# Designing a minibinder against a Pseudomonas DUF5629 domain-containing protein

Target sequence: MSRTLIDALEQADMLEVEGLHAFEFDLYEVEADDDIELEVRALEGKQQLCWAFNHAELLAARYDEEQDLWVVTQDGKEYWVRCYDAYGAEGDDA

Starting binder sequence: RRRPRMTLTIHEEEDEDGNLIYVVRIRFYDEDGNATEFVLEVPADVDEDNHDEIAEEVLRMLRRRFRENGGFSERAVYFHFAIIIRYVFSQ

The two are predicted to dock like this:
């Protein structure tokens, strides 16, 4: 019954990955655990970076309460993901 | 099958005098796939002396655009501000 990163992604309008504010992300409908469900694109200077995570990786992500972010593990590496809302009266507190 | 929530693009253009500018396009998509688009023009003649002036101008433009469309939080303003400024000042 715990909230997952997938639940957070379904509510999010904007994402930050590894400290970079994404200029685009896409959340796909998937059927298998190894189907790519999230793609995120951000800029580091003038260079474009992209992360792609599958369904199983997103389900296994853990929430870090102290930093208010999610940790996704892919191939033994940890990636920090923060979700943001663009709308809403209550979003200013988070 | 994709459902983007937001996109931001930046590209360089020249104005009529040949001065370099950045054209920033921000789109937000609703649940029905309808997009709201904002366009900002940012001076690209950045140096250490005009960082604060450019940053204040960008923030002002973002707040105005977001206010005109209603419902956007200050979090959305600062999120886009960070993307734009990181790009513009990366020179």

All structures and effects on binding described here are computed, so they are plausible estimates rather than measurements.

## Y29V+R86N

Problem: What happens when the binder takes Y29V in its second strand and R86N in its second helix?

Solution: Predicted affinity increases, and this variant becomes the parent sequence. R86 lies against target L20, whereas the shorter, neutral N86 only grazes target G45. Position 29 has no stable target contact as either residue, so the contacts do not explain the gain.

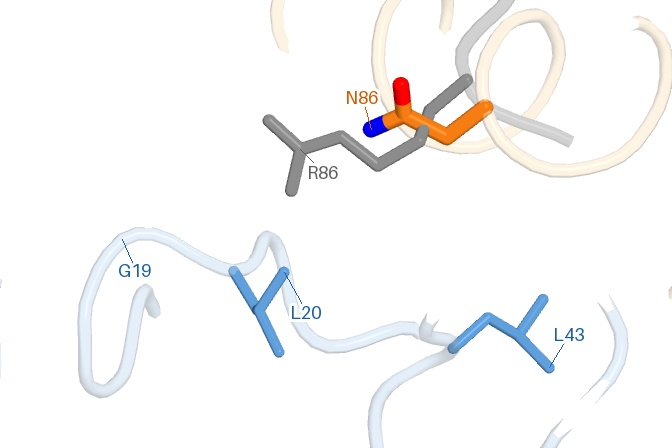
R86N near target G19, L20 and L43, with the old side chain gray, the new one orange and target residues blue. The close-ups each come from a single predicted structure, whose polar contacts are dashed; the text goes by what most predictions agree on, which may be fewer bonds.

## L8Q+Y22N

Problem: How does the binder fare with L8Q in the first strand and Y22N in the second?

Solution: It scores far below the parent sequence, which is retained. Q8 keeps the backbone hydrogen bond to target F23, but N22 loses the tyrosine's contact with target K46. Binder Y87 and S90 also lose their backbone hydrogen bonds to that lysine. The ring may help organize this patch, although either polar replacement could also weaken the binder's sheet.

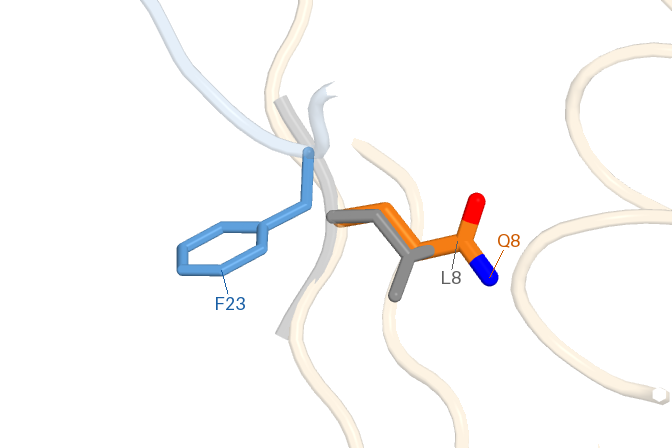
L8Q beside target F23.

## R1V+L8H+N86I

Problem: What follows from R1V at the N-terminus, L8H in the first strand and N86I in the second helix?

Solution: A large predicted loss follows, and the variant is dropped. In the parent sequence, L8 pairs its backbone with target F23, while R1 and N86 make only glancing contacts. The variant cannot be placed reliably on the target. Two poor results involving L8 hint that leucine matters there, but neither isolates it.

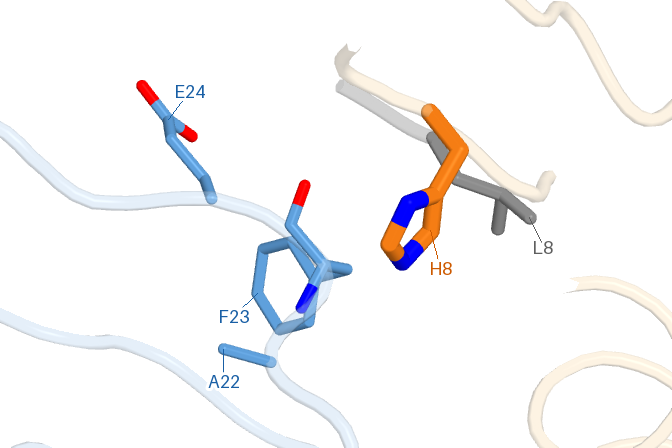
L8H near target A22, F23 and E24, with the variant laid onto the parent sequence's pose.

## F79Y+S90Q

Problem: How does predicted binding respond to F79Y in the second helix and S90Q in the C-terminal loop?

Solution: It decreases, so the parent sequence stays. Y79 keeps the ring's contacts with target M14, L15, H21, A22 and Y84 and adds hydrogen bonds to the backbone of target L15 and A22. However, Q90 loses the serine's hydrogen bonds to target K46, and binder I83 loses contact with target F23. These losses may outweigh the new bonds.

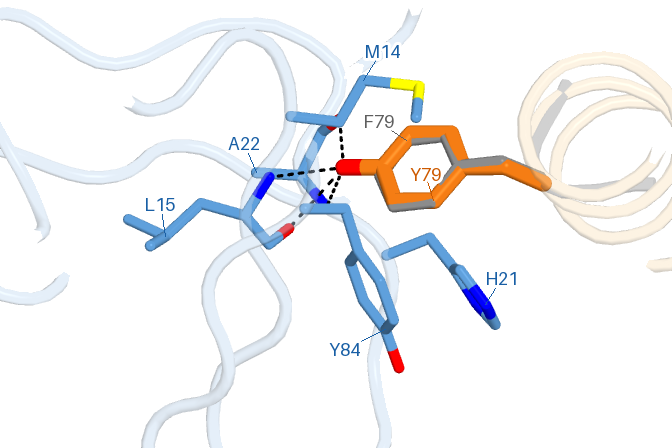
F79Y among target M14, L15, H21, A22 and Y84.

## R2Y+F72M+E74K

Problem: Where does a variant land with the loop replacements R2Y and F72M, plus E74K in the second helix?

Solution: It is far inferior by the score and is discarded. In the parent sequence, F72 rests against target A86 and Y87, R2 brushes target L9, E10 and L27, and E74 has no lasting contact. Removing the F72 ring could be costly, but the variant's placement is too uncertain to reveal a cause.

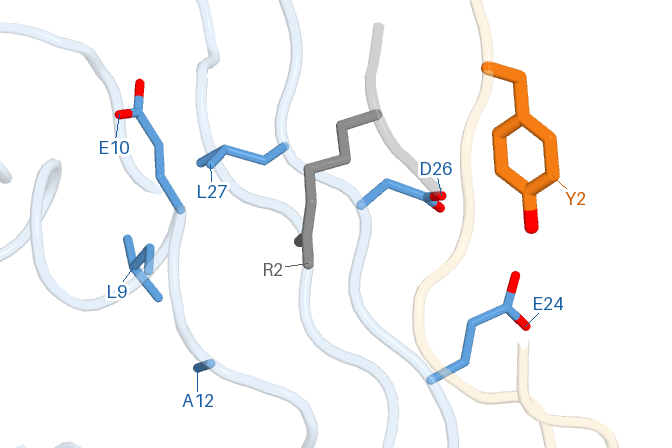
R2Y near target L9, E10 and L27, with the variant superimposed on the parent sequence's pose.

## M6Y+Q91D

Problem: What do M6Y in the first strand and Q91D at the C-terminus do together?

Solution: They are predicted to diminish binding, and neither is kept. Y6 retains the methionine's contacts with target D13 and M14, reaches target A22, F23 and F25, and hydrogen-bonds to the backbone of that alanine. D91 lightly meets target K46, where Q91 had no steady partner. The added contacts leave the loss unexplained, though burying a hydroxyl can cost more than its hydrogen bond returns.

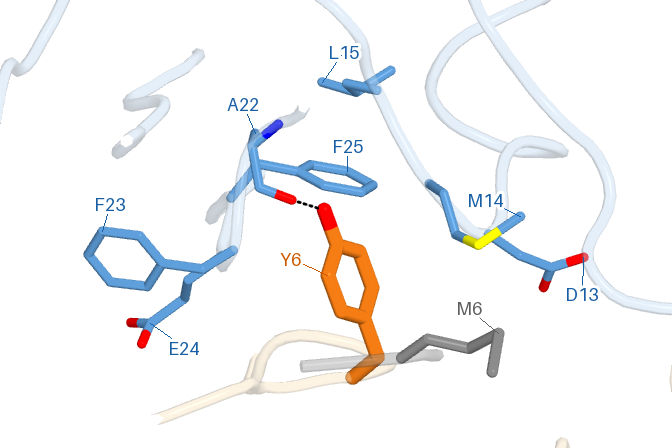
M6Y among target D13, M14, A22, F23 and F25.

## R1G+S73T

Problem: What is the effect of R1G at the N-terminus with S73T just before the second helix?

Solution: Predicted affinity is about unchanged, and the parent sequence stands. T73 preserves the serine's hydrogen bonds to target A86, as suits another small hydroxyl residue. Both T73 and binder F28 gain contact with target Y87. G1 gives up only the arginine's faint contacts with target L27, Y28 and E29.

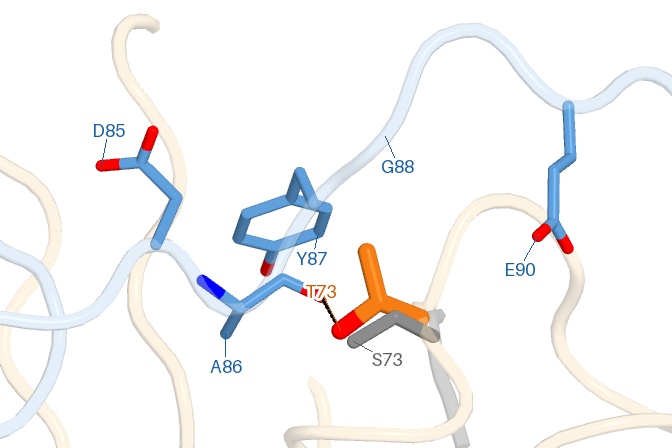
S73T beside target D85, A86 and Y87.

## R2N+I83L+N86Y

Problem: How does R2N in the N-terminal loop combine with I83L and N86Y in the second helix?

Solution: Predicted affinity decreases sharply, and the variant is set aside. In the parent sequence, I83 sits against target H21 and F23, while R2 and N86 hardly engage the target. Different branching at 83 and a bulky ring one turn away might spoil the helix's fit, but there is no dependable modelled complex to confirm this.

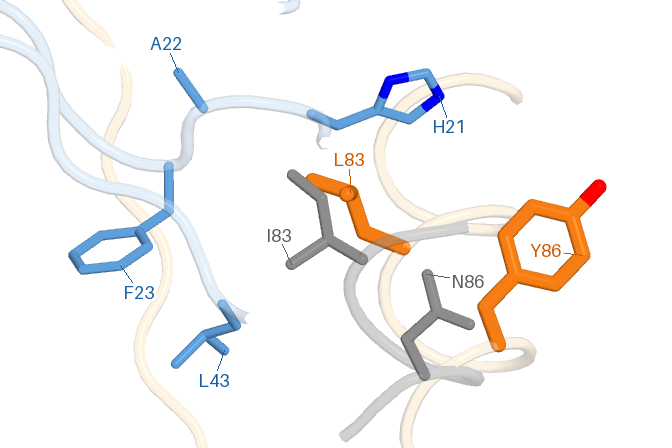
I83L and N86Y near target H21, A22, F23 and L43.

## R1S+V29Y

Problem: What happens if R1S accompanies V29Y, which restores the second strand's original tyrosine?

Solution: The variant scores below the parent sequence, so R1 and V29 remain. S1 keeps just a faint contact with target E29, and position 29 still has no stable partner on the target. Since the R1G variant tolerates losing the arginine, Y29 is the likelier cause. Valine favors strands and may support the binder's own fold.

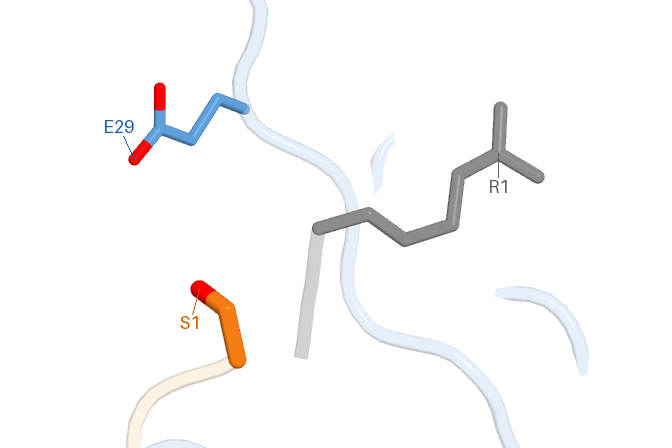
R1S near target E29, with the parent binder laid onto the new pose.

## P4G+A76F+F79Y

Problem: What comes of P4G in the N-terminal loop together with A76F and F79Y in the second helix?

Solution: The result is a predicted loss, and the parent sequence is unchanged. G4 gains a backbone hydrogen bond with target F25, and Y79 again bonds to the backbone of target L15 and A22. F76 meets target M14 and A86, just as alanine does, while binder R75 also reaches that methionine. The contacts show no clear cause; glycine's flexibility or crowding at 76 could be responsible.

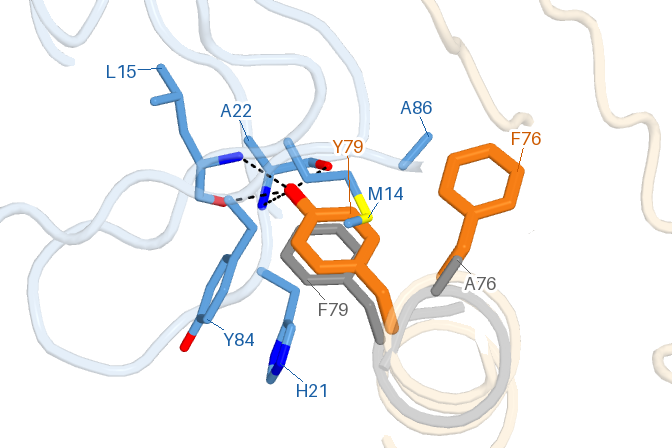
F79Y and A76F among target M14, L15, H21, A22, Y84 and A86.

## E53A+R75Q

Problem: What does removing two helical charges, through E53A and R75Q, do to the prediction?

Solution: The variant scores about level with the parent sequence and is not adopted. Position 53, in the first helix, makes no steady target contact either way. Q75 still leans on target Y84 and adds a hydrogen bond to the backbone of target D85, while binder R2 gains contact with target E29. These additions appear to count for little.

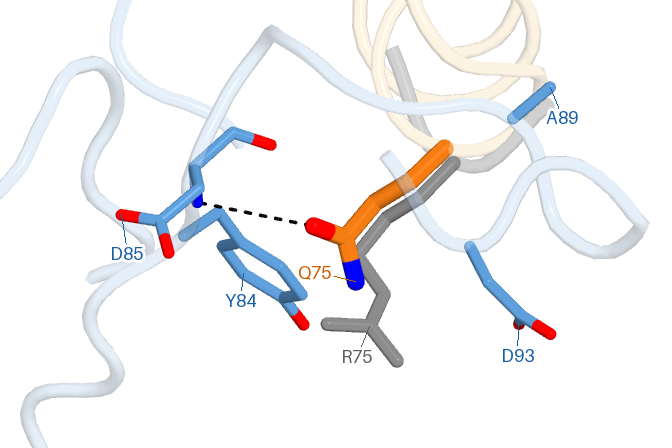
R75Q beside target Y84 and D85.

## R1S+F79Y

Problem: How do the terminal replacement R1S and the helical replacement F79Y behave as a pair?

Solution: Predicted binding holds roughly steady, and the parent sequence is kept. S1 sheds the arginine's weak contacts. Y79 once more bonds to the backbone of target L15 and A22, while binder I83 loses target F23. Tyrosine thus seems tolerated without benefit, suggesting that its companion replacements contribute to the earlier losses.

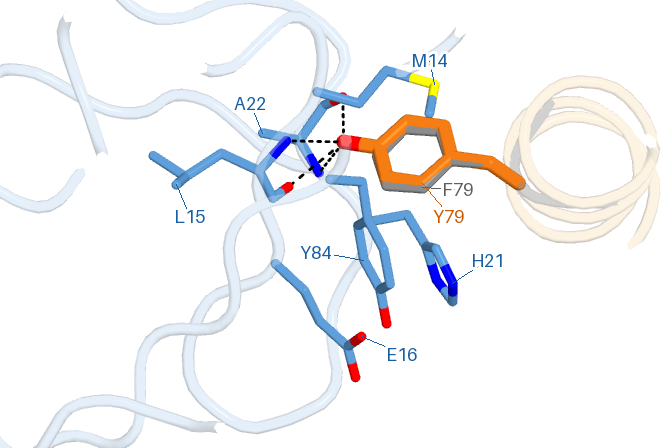
F79Y surrounded by target M14, L15, E16, H21, A22 and Y84.

## P4S+M6F+Y87F

Problem: What results from P4S in the N-terminal loop, M6F in the first strand and Y87F in the second helix?

Solution: The combination is predicted to boost binding and becomes the parent sequence. Where P4 only skims the target, S4 lies against target F25 and hydrogen-bonds to its backbone. Unlike proline, serine has both an amide hydrogen and a hydroxyl to offer. Nearby, binder R1 and R3 gain salt bridges with target D26, and R2 bonds to the backbone of target A12.

F6 keeps the contact with target M14 and trades target D13 for A86. F87 preserves the tyrosine's contacts with target L43 and K46, so the hydroxyl looks dispensable. A better-seated N-terminal loop is a plausible explanation, but no single replacement can take the credit.

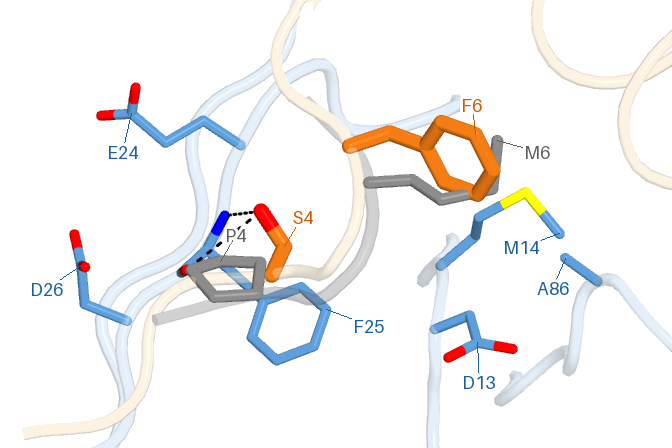
M6F and P4S near target D13, M14, E24, F25, D26 and A86.

## R1S+R75E+A76F

Problem: How does this parent sequence respond to R1S plus R75E and A76F in the second helix?

Solution: Predicted affinity decreases, and the variant is dropped. S1 loses the salt bridge to target D26, and E75 loses the one to target D85, placing a like charge nearby. F76 adds contact with target A86. The binder's loop contacts also shift: R2 gains target F25, R3 bridges to target E24, and R5 stops resting against target D13. Poorer charge pairing or bulk at 76 may explain the loss.

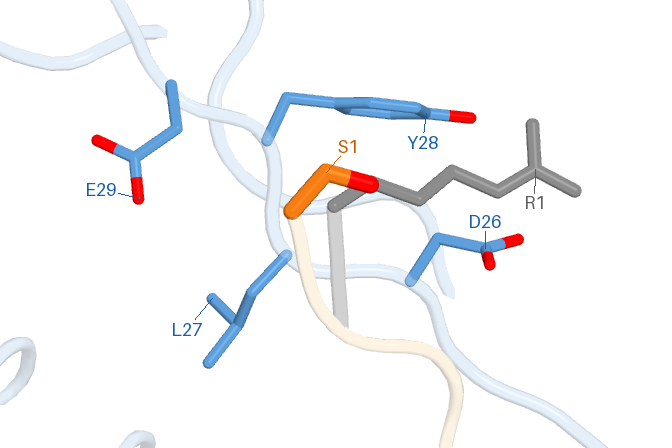
R1S beside target D26, L27, Y28 and E29.

## R1L+R2K+R75A

Problem: What if arginines give way to R1L and R2K in the loop and R75A in the second helix?

Solution: There is little predicted change, so the parent sequence stays. L1 touches target D26 and Y28 without a salt bridge, A75 loses target Y84 and D85, and binder N86 loses its hydrogen bond to target L43. K2 keeps the arginine's bonds to the target backbone and adds contacts with target E10, F25 and L27, while binder S4 gains target E24. Either these gains compensate or the lost salt bridges contribute little.

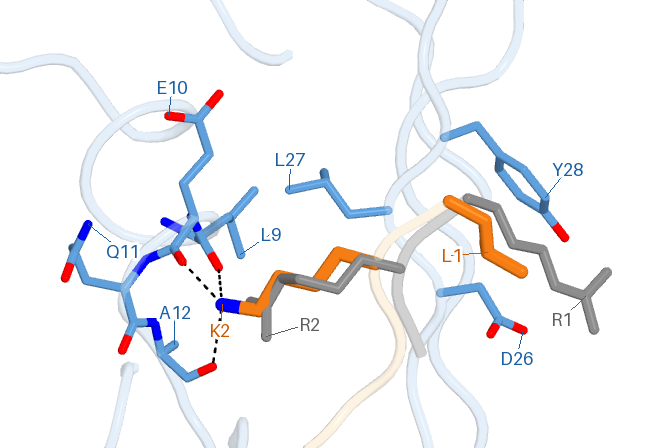
R2K and R1L near target L9, E10, A12, D26, L27 and Y28.

## R2K+R75K+F87L

Problem: How does R2K fare alongside R75K and F87L in the second helix?

Solution: This variant is inferior by the score and is not kept. K2 behaves as before, and K75 retains only a slight contact with target D85. L87 loses target L43 and the backbone hydrogen bond to target K46. Binder N86 and S90 lose their hydrogen bonds to this patch too, although binder E12 gains a salt bridge with target K46. Because the previous variant tolerates K2 and the removal of R75, losing the ring at 87 is the likeliest cause.

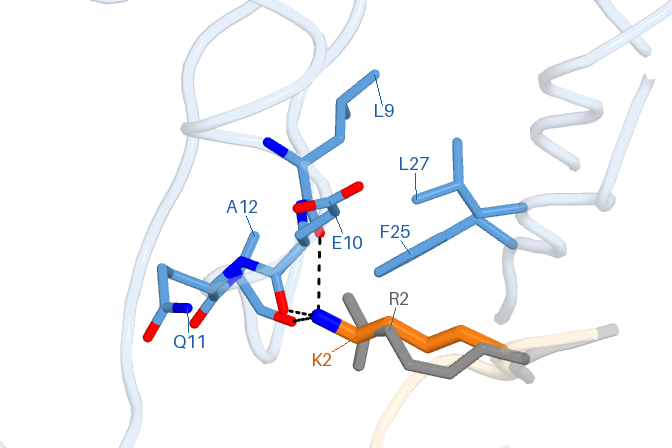
R2K among target L9, E10, Q11, A12, F25 and L27.

## The final design

The best design carries Y29V+R86N and P4S+M6F+Y87F. It scores far above the starting binder, and its interface is predicted with confidence.

Final sequence: RRRSRFTLTIHEEEDEDGNLIYVVRIRFVDEDGNATEFVLEVPADVDEDNHDEIAEEVLRMLRRRFRENGGFSERAVYFHFAIIINFVFSQ

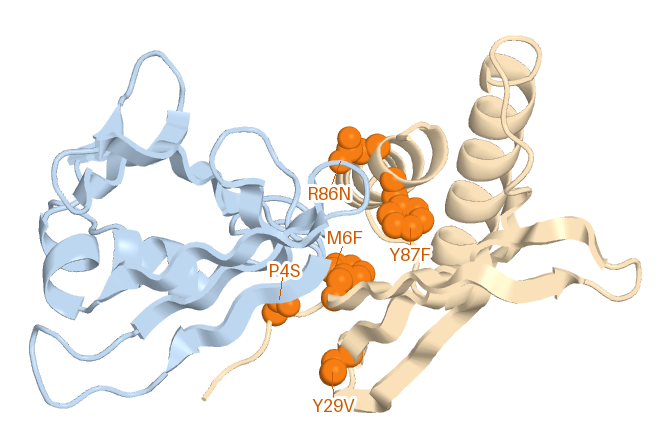
The final complex, with the target pale blue, the binder pale orange and side chains that differ from the start as orange spheres.

## What this target wants from a binder

The predictions favor an N-terminal segment that pairs backbone to backbone with the target: binder positions 2, 4 and 8 meet target L27, F25 and F23. Serine suits position 4, and arginine or lysine at 2 reaches the backbone of target L9, E10 and A12. Arginines complement target D13, D26 and D85, though those at binder positions 1 and 75 appear replaceable.

The favored nonpolar contacts put F6 and F79 on target M14, I83 on target H21 and F23, F72 on target A86 and Y87, and an aromatic ring at 87 on target L43 and K46. Small hydroxyl residues flank the second helix, with serine or threonine at 73 bonding to target A86 and serine at 90 to target K46. Away from the interface, valine seems preferable to tyrosine at 29.

Although the evidence comes from combined replacements, the predictions disfavor polar replacements for L8, tyrosine at 6, phenylalanine at 76, bulky hydrophobic residues at 86, and changes that break the hydrogen bonds to target K46.